# Swaps in a minibinder against a Burkholderia short-chain dehydrogenase

The target is a short-chain dehydrogenase from Burkholderia, possibly one domain of it.

Target sequence: MNDQSPVWFISGASSGLGRALADAVLERGRRAVVTARRPDSLSDLTGRYGERALASPLDVTDPASIASAVEQARSRFGAIDVLVNGAGCGYLAAI

Starting binder sequence: MRLVYVIDIYPDPKDPDKVVILIELVEEEDPKKPIGGYKFIFEKKHEKKIVDFVIKFMDKELGIDQ

Folding the sequences together gives this model.
């Protein structure tokens, strides 16, 4: 099987639309980095979807935290195709 | 030149019951200058419809609609 599924990076994935989107993306066979300030809330997703999900802590107000999460995504999946600012503070200008 | 789709999700400032989905295509090296973009407004209570729409929209944009 040729796995060229897109890689989604979803901030604010612990609740609301961000969580719903993360769950649906992974359920449909895509790969996702799911992020939250406290990643313990994301263990359900990583447990359910295994290697297609990567949970990373993310503080959107901290450039070092953003850089670390993006680097982990690239190391795990190679690249990011879709970036979702679901945390409501979602400015990628810092990237 | 690597392209990335950026999706911003934020409340509609004119209507607290609505949410804006802003989807922009950017170059990874210069994310402040989007090449193109789409803006959709949904009612917050239609969470499943929003999610289904966004994923289907992105499948078409990424050329993986099968």
């Amino acid at each position: 099987m040729n796995d060229q599924s897109p890689v989604w990076f979803i901030s604010g994935a612990s609740s609301g639309l961000g969580r719903a989107l993360a769950d649906a993306v992974l359920e449909r066979g895509r790969r996702a980095v799911v992020t939250a300030r406290r990643p313990d809330s994301l263990s359900d997703l990583t447990g359910r979807y295994g290697e297609r999900a990567l949970a990373s802590p993310l503080d959107v107000t901290d450039p070092a935290s953003i850089a670390s999460a993006v680097e982990q995504a690239r190391s795990r999946f190679g690249a990011i195709d879709v970036l979702v600012n679901g945390a409501g503070c979602g400015y990628l200008a810092a990237i | 030149m690597r392209l990335v789709y950026v999706i911003d999700i934020y409340p509609d400032p004119k209507d607290p019951d609505k949410v804006v989905i802003l989807i922009e295509l950017v170059e990874e090296e210069d994310p402040k200058k989007p090449i193109g973009g789409y803006k959709f407004i949904f009612e917050k209570k239609h969470e499943k419809k929003i999610v289904d729409f966004v994923i289907k929209f992105m499948d078409k944009e990424l050329g993986i609609d099968q």

All structures and binding outcomes here are computed predictions, not measurements.

Step 1. M58->I gives no predicted change in affinity. Either side chain lies against target W8 from the binder's helix, suggesting that both supply the hydrophobic surface this ring needs. Binder V54 loses touch with target L21, at no evident cost. The starting design remains the baseline.

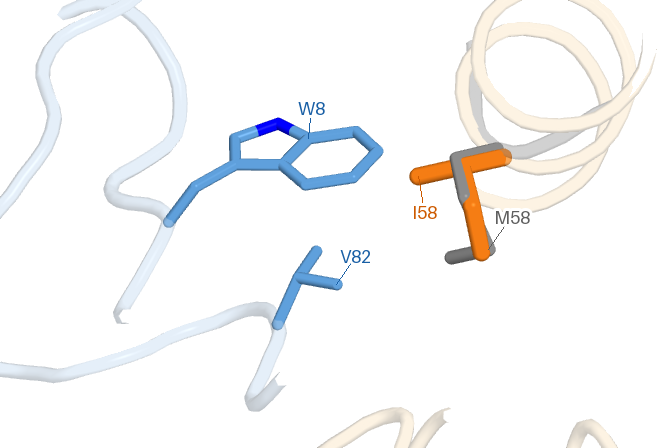
M58->I near target W8 and V82, with the old side chain gray, the new one orange and target residues blue. These views use one predicted model apiece and draw its polar contacts as dashes; the text follows the consensus of the predictions, so the two can differ.

Step 2. Y5->W behaves in the model as a binder equivalent to the baseline. This residue in the binder's first strand makes backbone hydrogen bonds to target D81 and L83, which either aromatic preserves. Tryptophan adds packing on target V82, and binder P31 reaches target A94, but the swap is not kept.

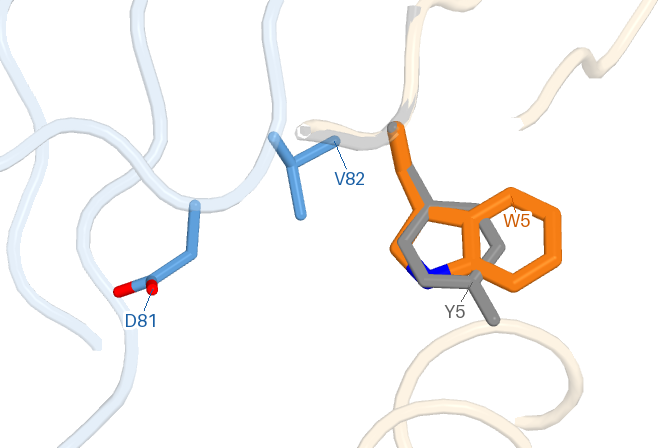
Y5->W beside target D81 and V82.

Step 3. I7->Y/P31->L/L62->M is predicted to bind worse than the baseline and is dropped. In the binder's first strand, Y7 keeps its backbone bonds but loses target W8. Binder L31, M62 and M58 gain contacts with target I95, D81 and V82 respectively, while the salt bridge from binder E28 to target R74 disappears. The losses may outweigh the new packing, but no single swap can be blamed.

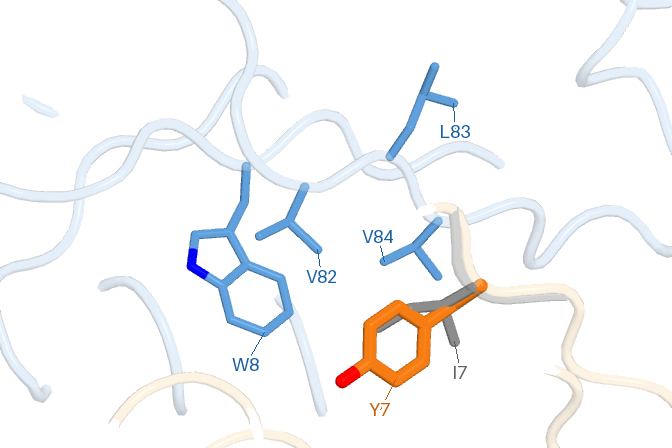
I7->Y with target W8, V82, L83 and V84.

Step 4. M1->P/Y5->W/V54->I outperforms the baseline in predicted binding and replaces it. The contacts do not show why. Binder position 1 has no stable contact before or after, W5 keeps the same backbone bonds, I54 touches target W8 and L21 as valine did, and binder I7 loses W8. Isoleucine may fill its hydrophobic site better, but only Y5->W has been tried alone, and it was neutral.

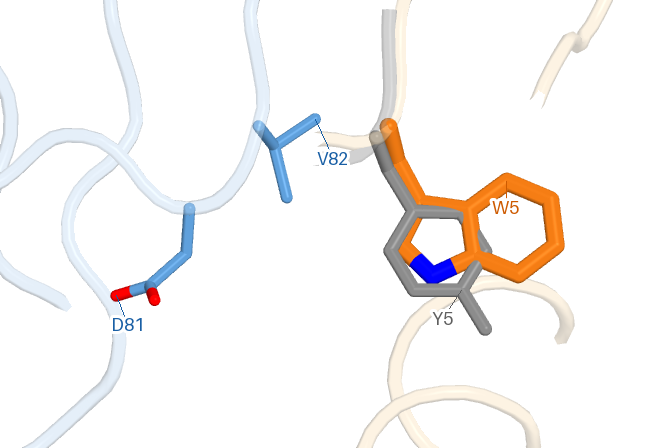
Y5->W next to target D81 and V82.

Step 5. I7->L/E28->Q/P31->W brings a predicted loss of affinity and is discarded. Binder L7 retains target V84 but loses V82, and neutral Q28 gives up the salt bridge to target R74. In a binder loop, W31 trades target L92 for L83, A93, A94 and I95. As in step 3, broader packing at position 31 accompanies a poorer result, though both sets also alter position 7 and break that bridge.

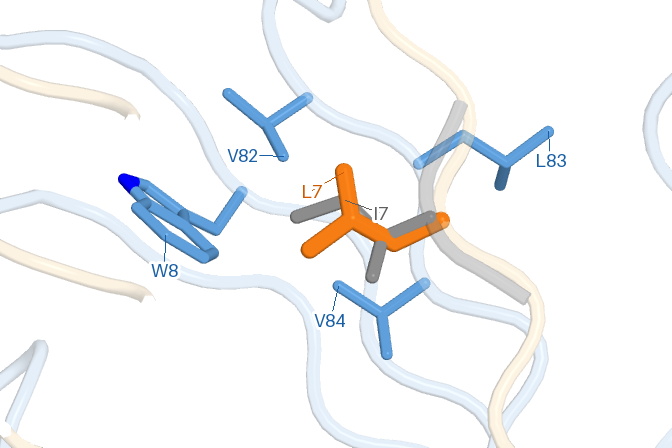
I7->L among target W8, V82, L83 and V84.

Step 6. E47->R is modelled as an equivalent binder, so glutamate stays. This residue in the binder's helix rests on target L17 and A20, and arginine adds G16. With charge reversal tolerated, the contact probably relies on the side chain's aliphatic stem.

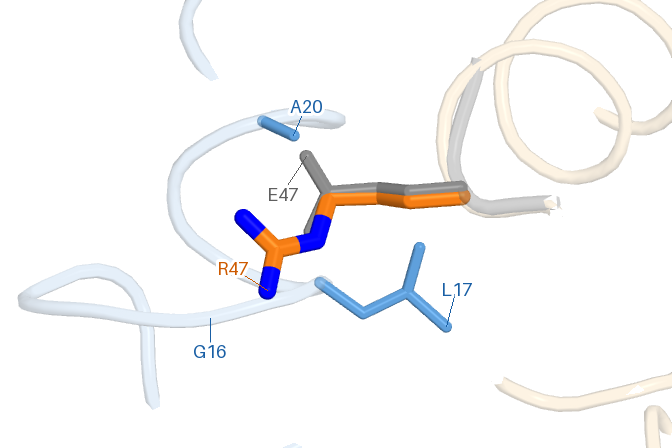
E47->R near target G16, L17 and A20.

Step 7. W5->M makes a worse predicted binder than the baseline, and tryptophan is retained. The backbone bonds to target D81 and L83 survive, and the only contact lost is between binder I64 and target R30. That explains little. Since tyrosine and tryptophan were interchangeable in step 2, an aromatic ring may help support the binder's pairing strand.

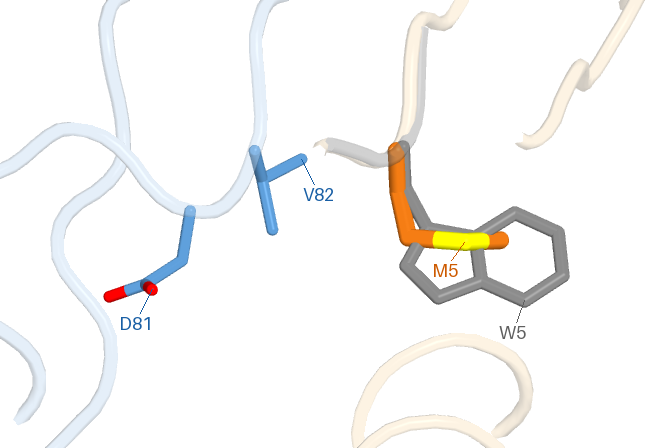
W5->M beside target D81 and V82.

Step 8. V4->L matches the baseline in predicted affinity and is not adopted. Valine, in the binder's first strand, only grazes target I80, D81 and L83, whereas the longer leucine settles against all three. There seems to be room here, but little reward for filling it.

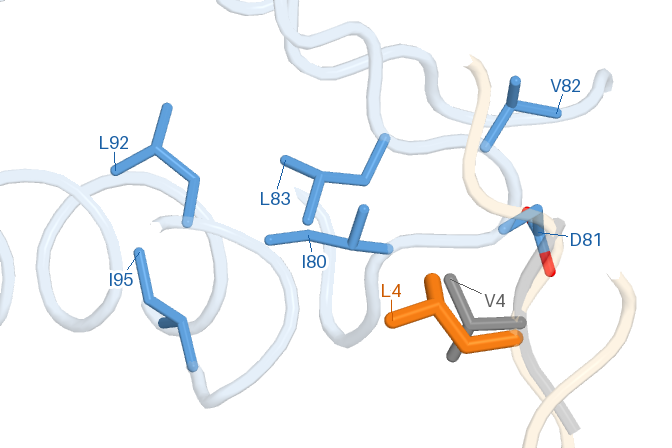
V4->L with target I80, D81, V82, L83, L92 and I95.

Step 9. I54->W causes a large predicted loss of affinity and is rejected. From the binder's helix, tryptophan keeps target W8 and L21 and also reaches L17 and V84, while binder I64 loses target R30. The likely trouble is size: a rigid indole wedged between the target's helix and strands could keep the binder from seating properly, however many residues it touches.

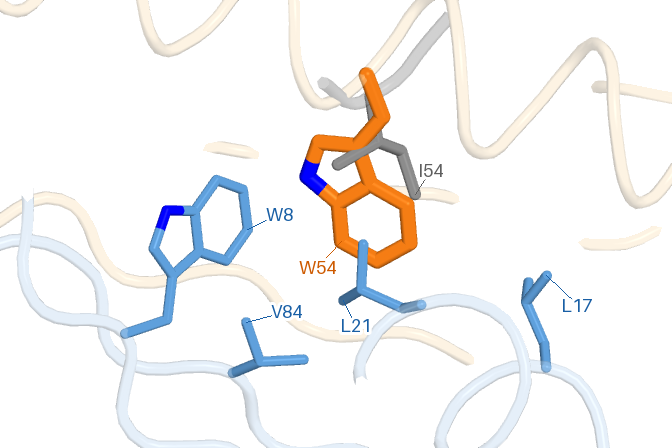
I54->W among target W8, L17, L21 and V84.

Step 10. R2->E/I7->N/E28->R behaves as the baseline's equal in the prediction and is not kept. Binder position 2 gives up its salt bridge to target D81 and hydrogen bond to the I80 backbone, and pairs with target R74 instead. Binder R28 sits near the like charge of R74, but packs against it and target I95 and hydrogen-bonds to the I95 backbone. Binder N7 loses target V82 while preserving the strand pairing, and binder I55 gains target W8. The rearranged polar contacts may compensate for one another.

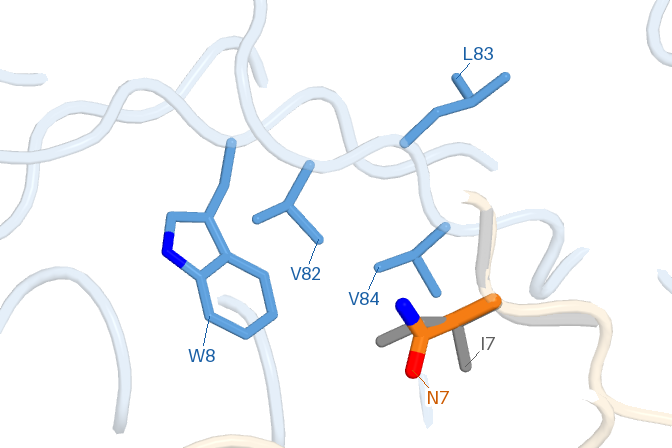
I7->N with target W8, V82, L83 and V84.

Step 11. I54->L is expected to bind as well as the baseline, which stands. Leucine holds target L21 but not W8. Binder D8 gains packing on target N85, and binder I64 loses target R30. Set against step 9, this suggests that a moderate aliphatic size matters more at position 54 than exact branching.

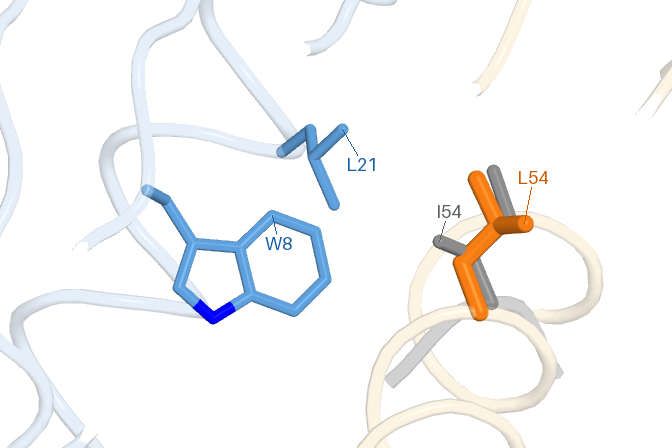
I54->L near target W8 and L21.

Step 12. I21->D/D52->F/I55->V matches the baseline in predicted binding and is set aside. Binder position 21, in the second strand, loses only a glancing contact with target L17. In the binder's helix, F52 forfeits the salt bridge to target R28, and V55 keeps R28 but no longer reaches L21, A24 or V25. Binder I9 also loses target V84, while binder D8 gains packing on target N85. The contacts do not explain why so much loss is tolerated.

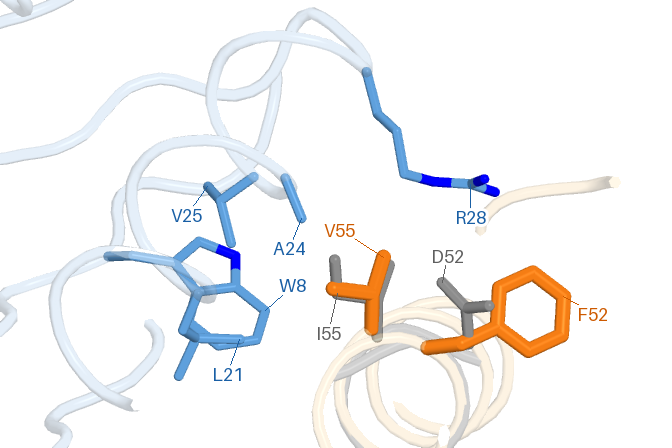
I55->V and D52->F with target W8, L21, A24, V25 and R28.

Step 13. V4->K/W5->I/V51->N gives a large predicted drop in affinity and is abandoned. Binder K4 only brushes the target, I5 loses backbone bonding to target D81, and binder R2 loses its hydrogen bond to target I80. In the binder's helix, N51 loses target A20 and puts a polar amide against L21. Binder V6 and D8 gain packing on target A93 and N85. A frayed strand pairing and a polar group on a hydrophobic surface are both plausible causes, and this step cannot separate them.

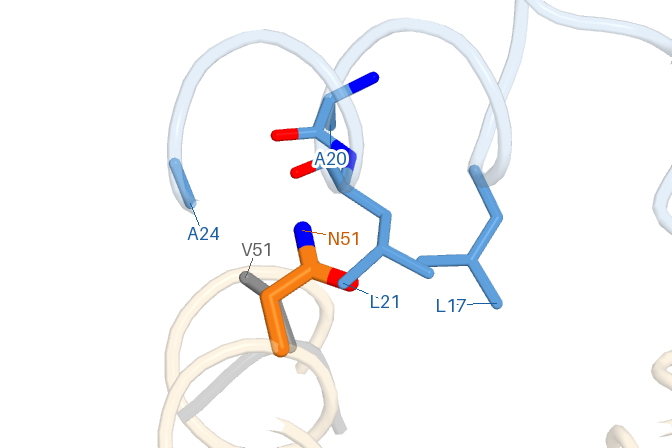
V51->N facing target L17, A20, L21 and A24.

Step 14. K33->G/F40->Y/I64->V is modelled as an equivalent binder, leaving the baseline unchanged. Binder positions 33, in a loop, and 40, in the third strand, make no lasting target contact in either form. The shorter V64 keeps target P6 and loses R30, so that contact looks dispensable and is an unlikely explanation for steps 7 and 9.

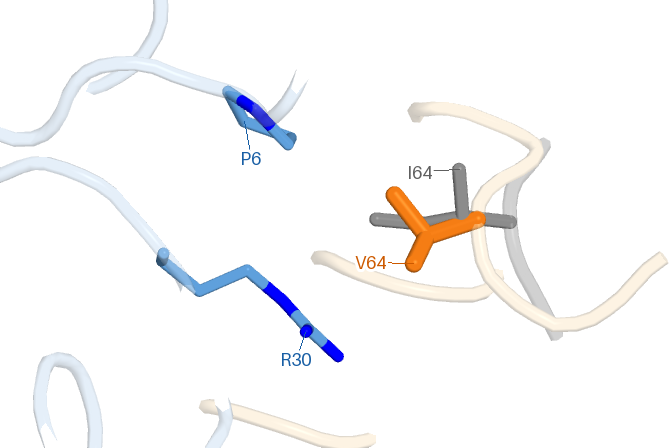
I64->V near target P6 and R30.

Step 15. D65->P is predicted to bind better than the baseline and is carried forward. Neither residue, in the binder's C-terminal loop, holds a contact with the target, so the contacts offer no explanation. Proline may stiffen the tail, or removing a negative charge may help.

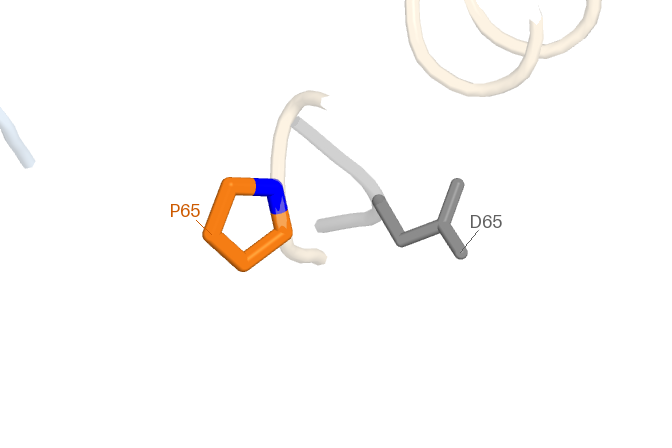
D65->P, with no target residue close enough to be drawn.

Step 16. E47->M matches the new baseline in predicted affinity and is not taken up. Like arginine in step 6, methionine keeps target L17 and A20 and adds G16. Acidic, basic and neutral long side chains all seem to serve at this binder position.

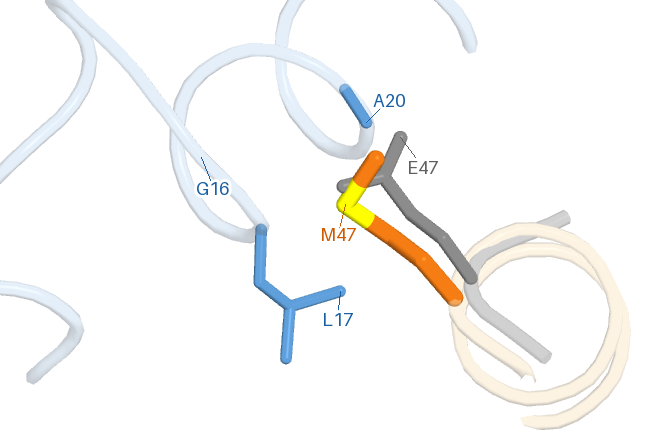
E47->M near target G16, L17 and A20.

Step 17. R2->S/W5->Y/D59->E lowers predicted affinity and is dropped. Binder S2 loses both the salt bridge to target D81 and the hydrogen bond to I80, while Y5 keeps the strand pairing. In the binder's helix, E59 pairs with target R28 as well as R30. The loss of R2 is a reasonable suspect, since no new contact replaces it at that position as one did in step 10, but the swap is not isolated.

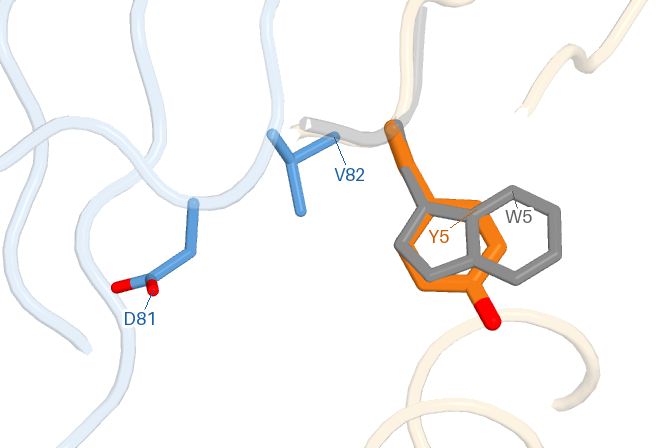
W5->Y beside target D81 and V82.

The best design carries M1->P/Y5->W/V54->I/D65->P. It is predicted to bind better than the start, with a confidently modelled interface.

Final binder sequence: PRLVWVIDIYPDPKDPDKVVILIELVEEEDPKKPIGGYKFIFEKKHEKKIVDFIIKFMDKELGIPQ

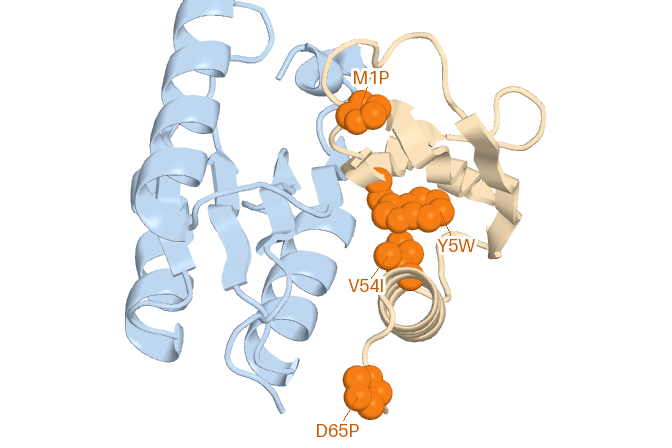
The final complex, with the target pale blue, the binder pale orange and side chains that differ from the start as orange spheres.

The predictions favor a binder that pairs a strand with the target's exposed strand and lays a helix over the neighboring hydrophobic surface. Binder positions 5 and 7 make backbone hydrogen bonds to target D81, L83 and N85. Position 5 does best with an aromatic side chain. Isoleucine at 7 covers target V82 and V84, although asparagine is tolerated in one combination.

On the binder's helix, aliphatic side chains at 50, 51, 54, 55 and 58 cover target W8, L17, A20, L21 and their neighbors. Isoleucine or leucine suits 54, while 47 accepts varied long side chains. Around this core, binder R2 pairs with target D81, and binder E28, D52 and D59 pair with target R74, R28 and R30, though no bridge is shown to be essential by itself. Proline is favored at binder position 65, away from the target.

The predictions argue against tryptophan at binder position 54 and methionine at 5. More tentatively, since these came in sets, they disfavor a polar residue at 51, bulky replacements for P31 and uncompensated loss of salt bridges. Extra contacts alone are a poor guide to predicted affinity on this target.